# Designing a minibinder for an Odoribacter MmcQ/YjbR family protein

A phenylalanine on a target loop, lying against two of the starting binder's helices, is the landmark of this site. The target is an MmcQ/YjbR family DNA-binding protein from Odoribacter, and the binder is a helical protein of 92 residues.

Target sequence: MNIEELREYCLSLKNVTESFPFRNFSPNDVLVFKVENKMFLLTDLNAGELAVTLKCGTESVADLAEYWRAVERARMPGWMVLYLNRDMSGKEIKQWIFRSYQEVIQALPLKVRIKYKDNIDRG

Starting binder: QEIRKLAKRFLKALDNDDWKELQELYEEVEKAAKEKNSSFLQALADLVFIAIYFMHKGPKPKPSPPGSKGSWKKSLTKAIEQFLEEYKKEQQ

This is the structural model for those sequences.
């Protein structure tokens, strides 16, 4: 999965926005995807290998990293790193992206969360 | 008042490479942003999260030059200063 495919999939999700928090302070180009103004995915465009940092809930990142070379620990609890061009397919990467998006939605107040009552809206 | 105190705490933690303080700060600012529905607090939280990412490199890029740590701190400090200026204007 390349950066254009990543952007296309993330932006296909309901009410997703992208932002560049550092665009005025380059060279640190960081791309962030949000839903309801909450971050669910970060990617560093200046990194040597294309990866994303996303939410993984209560999953054991250590166990996932034993199974997937694409998985690494992130510093924030409940987040992990996925490398987009290792042993994980584009379909599997999209499933993890959607899961991170859903986790942000599930943490929202009920009044906001009701907008996402049908979590099959992927495009 | 509160946002200025949080920004000072952020700058101090950043200067000291105190990633545990940054993690605690992120959780506090995120909670406050949600409770107050504040776009300013959410923007501050985003900057804190990004600092944690850069402080520990997040994904392992190769190569990771030592100077890039200093460069990102300078950029982040300017982003925090601009954030505080925008906040001050809104308090007219």
């Amino acid at each position: 999965m390349n950066i254009e495919e990543l952007r296309e999939y993330c932006l296909s999700l309901k009410n997703v926005t992208e932002s560049f928090p550092f665009r005025n302070f380059s060279p640190n180009d960081v791309l962030v995807f949000k839903v309801e103004n909450k971050m669910f995915l970060l990617t560093d465009l200046n990194a040597g290998e294309l990866a994303v940092t996303l939410k993984c809930g209560t999953e054991s990142v250590a166990d996932l990293a034993e199974y997937w070379r694409a998985v690494e620990r992130a510093r924030m609890p409940g987040w992990m790193v996925l490398y987009l061009n290792r042993d994980m397919s584009g379909k599997e990467i999209k499933q993890w992206i959607f899961r991170s998006y859903q986790e942000v939605i599930q943490a929202l107040p009920l009044k906001v969360r009701i907008k996402y009552k049908d979590n099959i809206d992927r495009g | 008042q509160e946002i200025r105190k949080l920004a000072k705490r952020f700058l101090k933690a950043l200067d000291n490479d105190d990633w545990k303080e940054l993690q605690e700060l992120y959780e506090e600012v995120e909670k406050a942003a949600k409770e107050k529905n504040s776009s300013f607090l959410q923007a501050l939280a985003d900057l804190v999260f990004i600092a944690i990412y850069f402080m520990h490199k997040g994904p392992k890029p190769k190569p990771s030059p030592p100077g890039s740590k200093g460069s990102w701190k300078k950029s982040l400090t300017k982003a925090i200063e601009q954030f505080l200026e925008e906040y001050k204007k809104e308090q007219q």

All structures and changes in binding here are computed, not measured. Each round mutates the incumbent, meaning the best design so far, and is judged against it. Mutations are always in the binder.

## Round 1

Isoleucine in place of Glu30, lysine in place of Phe49 and glycine in place of Ser71 are predicted to destabilize the complex greatly. No reliable pose emerges. In the incumbent, Glu30 on helix 2 forms a salt bridge with target Lys38, while Ser71 on helix 4 only grazes the target. Phe49 on helix 3 rests against target Met39, Leu42, Met76 and Trp79. A charge in that greasy patch is a plausible cause, though the salt bridge is removed too.

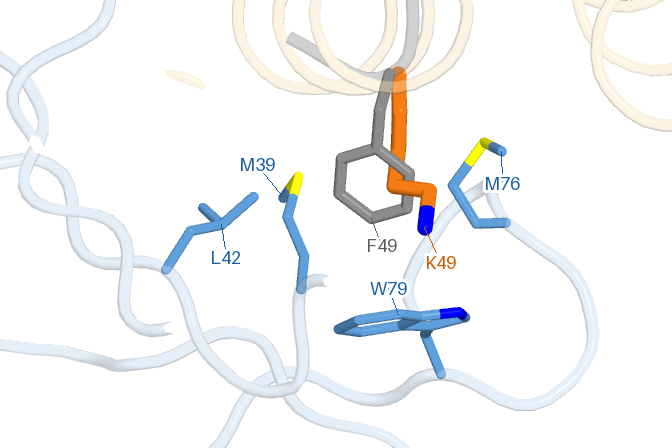
Lysine in place of Phe49 near target Met39, Leu42, Met76 and Trp79, with the old side chain gray, the new one orange and target residues blue. Only one of the repeated predictions is pictured each time, with dashes for its possible hydrogen bonds; the discussion ignores those that don't recur across predictions.

## Round 2

With alanine in place of Ile52 and leucine in place of Phe54, both on helix 3, modelled binding drops. Ile52 normally covers target Met76, and Phe54 meets target Phe22, Asn28 and Val30. The variant cannot be placed with confidence, but both smaller side chains probably offer less nonpolar surface.

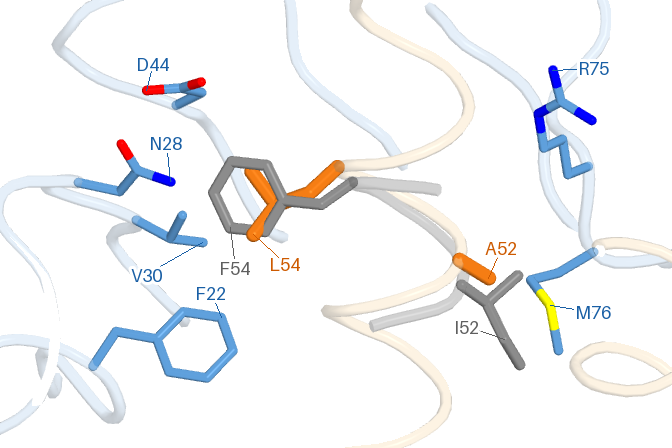
Leucine in place of Phe54 and alanine in place of Ile52, with target Phe22, Val30 and Met76.

## Round 3

Tryptophan in place of Gln23 and aspartate in place of Phe49 badly hurt predicted binding. Again the pose is uncertain. Gln23 on helix 2 lies against target Met76 and Pro77, where tryptophan may be too bulky, and aspartate would bring a charge to Phe49's hydrophobic patch.

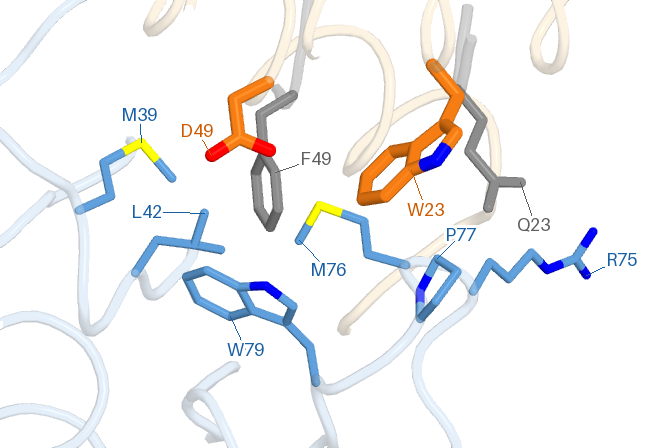
Aspartate in place of Phe49 and tryptophan in place of Gln23, with target Met39, Met76, Pro77 and Trp79.

## Round 4

With tyrosine in place of Phe49, proline in place of Ile52 and phenylalanine in place of Trp72, estimated affinity is lower than the incumbent's. There is no dependable pose to inspect. Proline may disrupt helix 3, and tyrosine adds a hydroxyl to a nonpolar site. Trp72 on helix 4 only brushes target Asn28 in the incumbent.

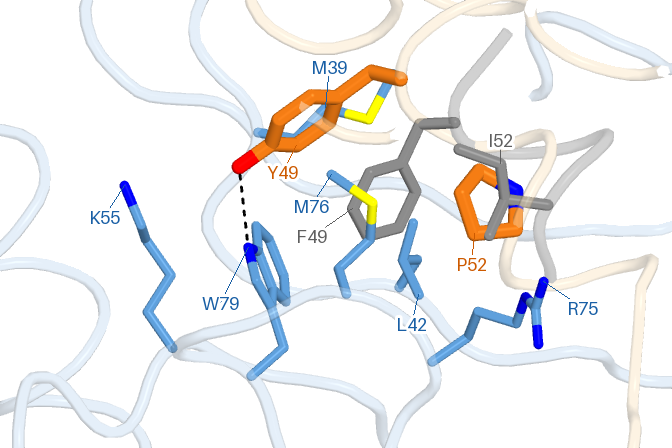
Tyrosine in place of Phe49 and proline in place of Ile52, with target Met39, Leu42, Met76 and Trp79.

## Round 5

Asparagine in place of Gln42 and histidine in place of Tyr53, both on helix 3, leave the complex's predicted stability about unchanged. Asparagine keeps the hydrogen bond to target Lys38 but leaves target Asn37. Histidine still rests on target Leu42 but loses tyrosine's hydrogen bond to target Asp44, which Phe54 now touches. That bond thus appears dispensable here. The incumbent stays.

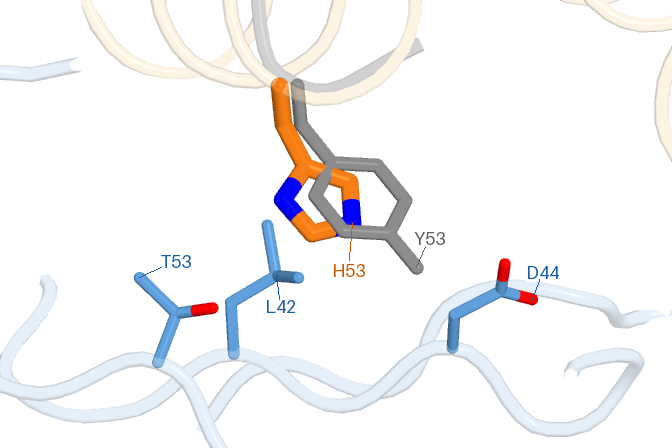
Histidine in place of Tyr53, with target Leu42, Asp44 and Thr53.

## Round 6

With lysine in place of Glu30 and valine in place of Phe54, binding falls in the model. The salt bridge to target Lys38 disappears, as expected when the charge is reversed. Valine just reaches target Val30 and loses target Phe22. The binder also shifts, and either mutation could be responsible.

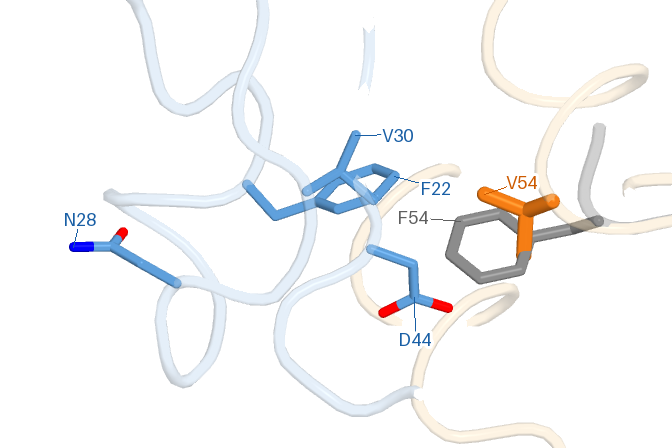
Valine in place of Phe54, with target Phe22, Asn28, Val30 and Asp44.

## Round 7

Valine in place of Gln23 helps predicted binding, and this design becomes the incumbent. Both side chains lie against target Met76 and Pro77. The partners are the same, so the gain probably comes from matching two nonpolar residues with a compact hydrophobic group instead of an amide.

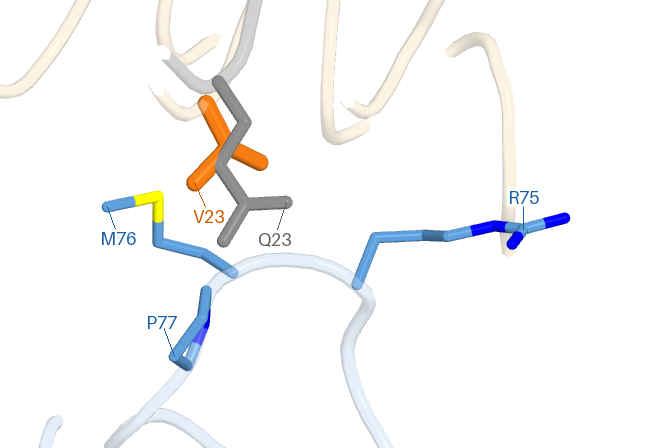
Valine in place of Gln23, with target Arg75, Met76 and Pro77.

## Round 8

With threonine in place of Tyr53, estimated affinity is below the incumbent's. Threonine hardly reaches target Leu42 and loses target Asp44, while neighboring Phe54 leaves target Phe22. Since histidine is tolerated in round 5, the missing ring likely matters more than the missing hydrogen bond.

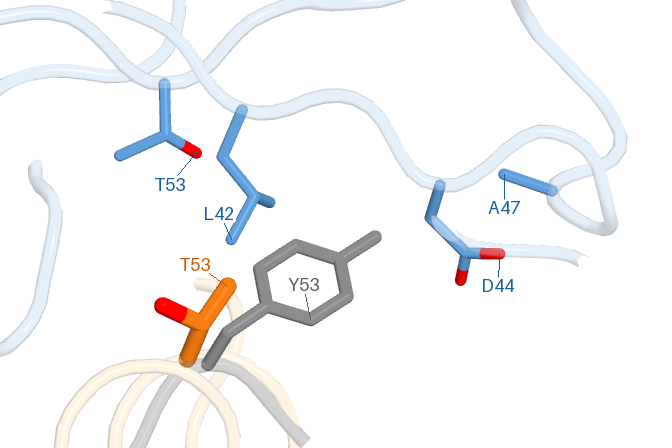
Threonine in place of Tyr53, with target Leu42, Asp44 and Thr53.

## Round 9

Tyrosine in place of Leu47, lysine in place of Ser71 and leucine in place of Ser75 are predicted to stabilize the complex, and all three are carried forward. On helix 3, Leu47 only skims target Phe22, whereas tyrosine packs against it and hydrogen-bonds to the backbone of target Pro21. On helix 4, leucine turns serine's faint contact into packing against target Phe22, Phe25 and Ser26. Position 71 has no lasting contact before or after. Fuller coverage of the aromatic loop may explain the gain, but no mutation is isolated.

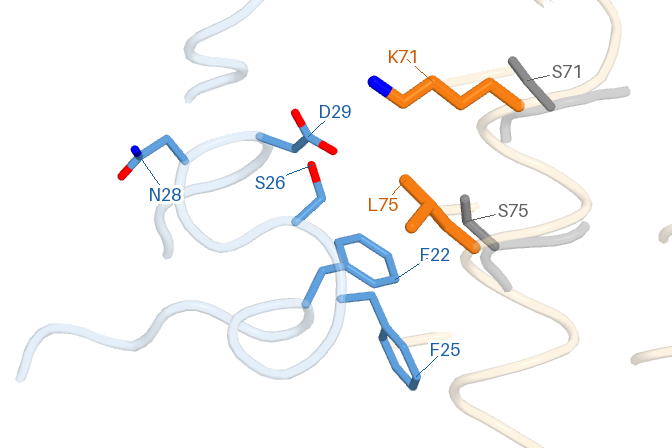
Leucine in place of Ser75 and lysine in place of Ser71, with target Phe22, Phe25, Ser26 and Asp29.

## Round 10

With isoleucine in place of His56 on helix 3, modelled binding declines. In the incumbent, histidine hydrogen-bonds to target Arg75 and the backbone of target Arg73, and rests on target Ala74 and Arg75. Isoleucine keeps only the packing on Arg75. Losing the polar contacts apparently outweighs a new salt bridge between binder Lys71 and target Asp29.

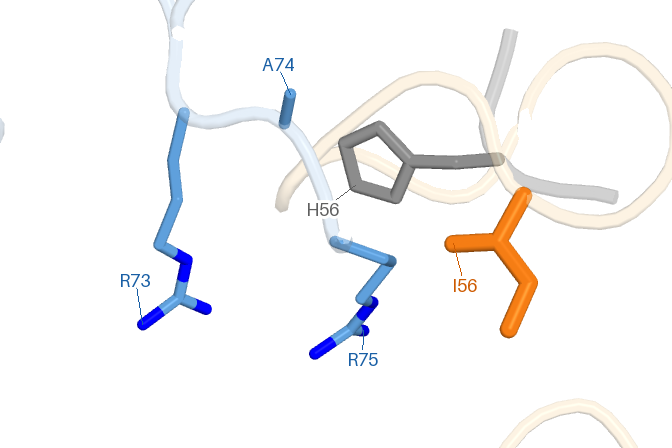
Isoleucine in place of His56, with target Arg73, Ala74 and Arg75.

## Round 11

Tyrosine in place of Gly58 and leucine in place of Lys78 improve predicted binding, and both join the incumbent. From the loop after helix 3, where glycine has no steady partner, tyrosine packs against target Asp44 and hydrogen-bonds to it. On helix 4, leucine takes over lysine's contact with target Phe25, plausibly a better match for that ring. Either or both may contribute.

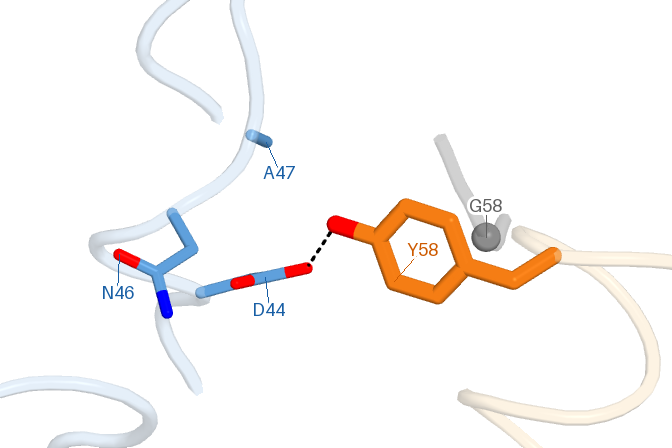
Tyrosine in place of Gly58, with target Asp44, Asn46 and Ala47.

## Round 12

With threonine in place of Tyr53 and valine in place of Leu76, estimated affinity is far below the incumbent's. Binder Thr53 touches the target's own Thr53 but gives up target Leu42 and Asp44, and Phe54 again leaves target Phe22. Valine on helix 4 still meets Phe22. Round 8 implicates threonine, although the shorter valine may add to the loss.

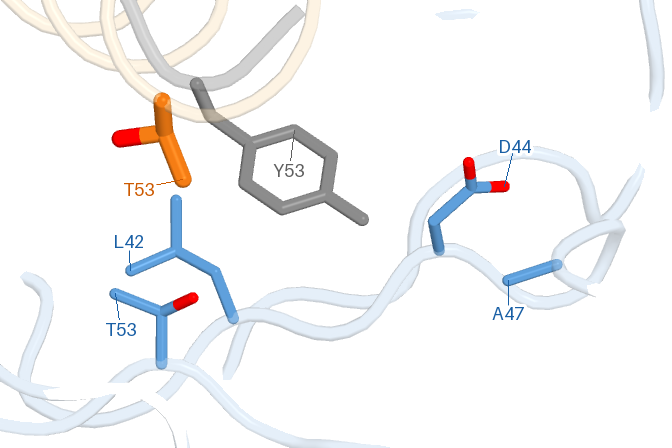
Threonine in place of Tyr53, with target Leu42, Asp44 and Thr53.

## Round 13

Methionine in place of Ile50 and tyrosine in place of Phe54 are predicted to destabilize the complex severely. Both helix 3 positions keep their target partners: Pro21 and Phe22 for methionine, Phe22 and Val30 for tyrosine. Nearby, Tyr47 loses its backbone hydrogen bond and binder Ala79 leaves target Phe22. This suggests a poorer fit, but the contacts do not fully explain so large a loss.

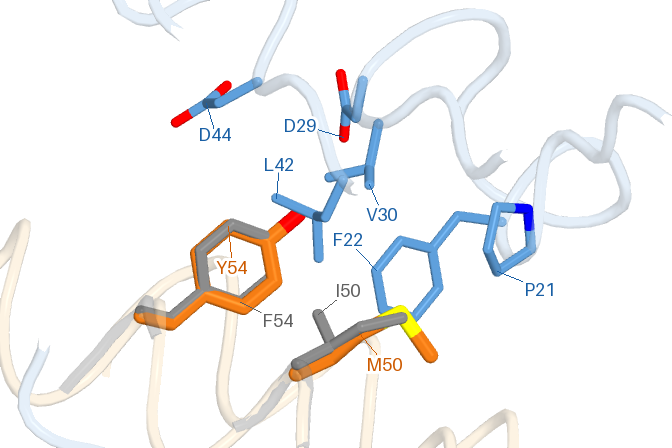
Methionine in place of Ile50 and tyrosine in place of Phe54, with target Pro21, Phe22 and Val30.

## Round 14

With lysine in place of Ser68, binding holds steady in the model. Neither side chain at this loop position engages the target consistently, and the mutation is not kept.

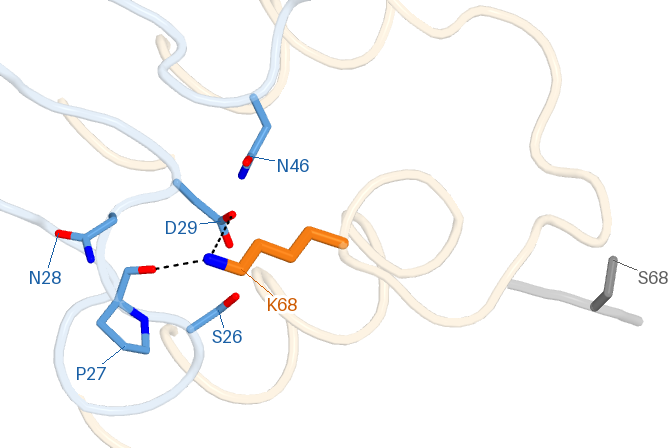
Lysine in place of Ser68, with the old binder laid onto the new pose near target Ser26, Pro27, Asn28 and Asp29.

## Round 15

Proline in place of Ser39 and lysine in place of Ser68 neither help nor hurt predicted binding. Like serine, proline on helix 3 just brushes target Asn37, and Lys68 again finds no partner. Neither is retained.

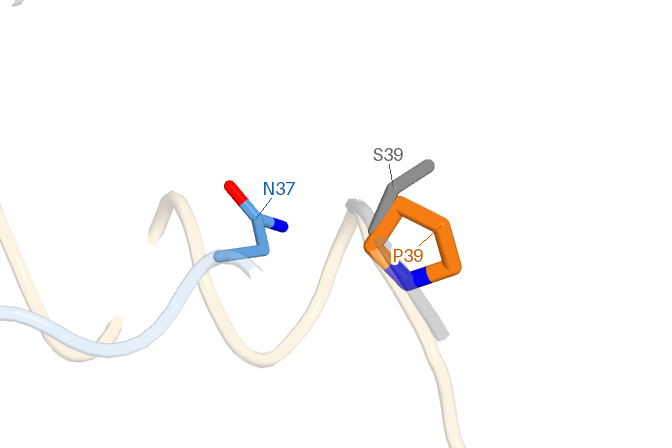
Proline in place of Ser39, with target Asn37.

## Round 16

With arginine in place of Lys74 on helix 4, estimated affinity is close to the incumbent's, which stays. The charge is conserved, and neither residue makes a steady target contact.

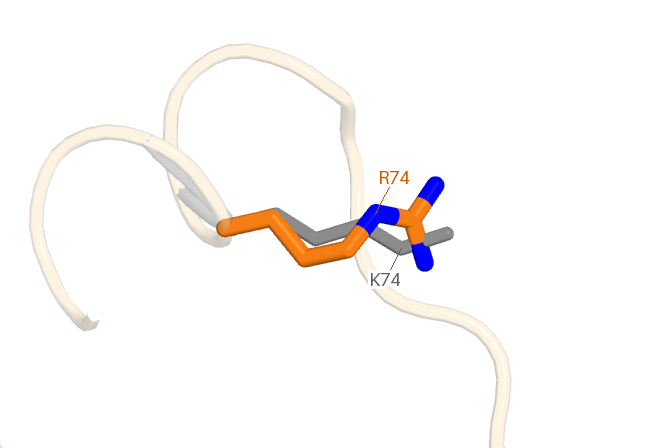
Arginine in place of Lys74, with no target residue close enough to be drawn.

## The best design

The round 11 design is best overall, with a confidently modelled interface and predicted binding far better than the starting binder's. It carries Val23, Tyr47, Tyr58, Lys71, Leu75 and Leu78. In its model, Lys71 forms a salt bridge with target Asp29.

Final binder: QEIRKLAKRFLKALDNDDWKELVELYEEVEKAAKEKNSSFLQALADYVFIAIYFMHKYPKPKPSPPGSKGKWKKLLTLAIEQFLEEYKKEQQ

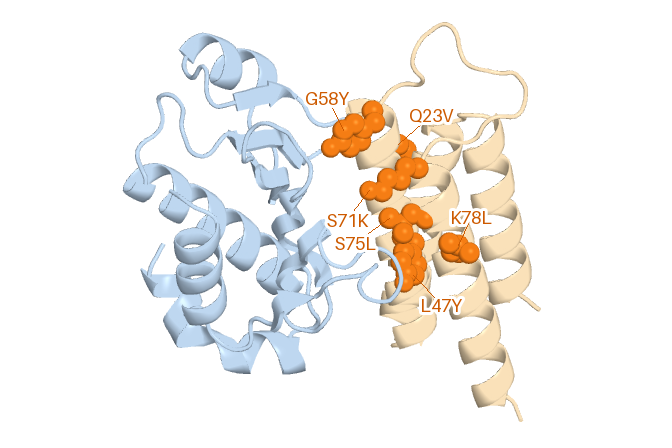
The final complex, with the target pale blue, the binder pale orange and side chains that differ from the start as orange spheres.

## What this target wants

The predictions favor nonpolar coverage of two patches. Around target Met39, Leu42, Met76, Pro77 and Trp79, they favor binder Phe49, Ile52 and a compact hydrophobic residue at 23. Around target Pro21, Phe22 and Phe25, they favor Tyr47, Ile50, Phe54 and leucines at 75, 76 and 78. Apart from position 23, this evidence comes from combined mutations.

The favored polar contacts pair binder Glu30 with target Lys38, Asp46 with target Lys34, His56 with target Arg75 and Tyr58 with target Asp44. Binder position 53 appears to need a ring that reaches target Leu42.

The predictions argue against threonine at 53 and isoleucine at 56 and, less directly, against charge at 49, proline at 52 and replacing Glu30 or Phe54. The mutations tried at peripheral positions 39, 68 and 74 make little predicted difference.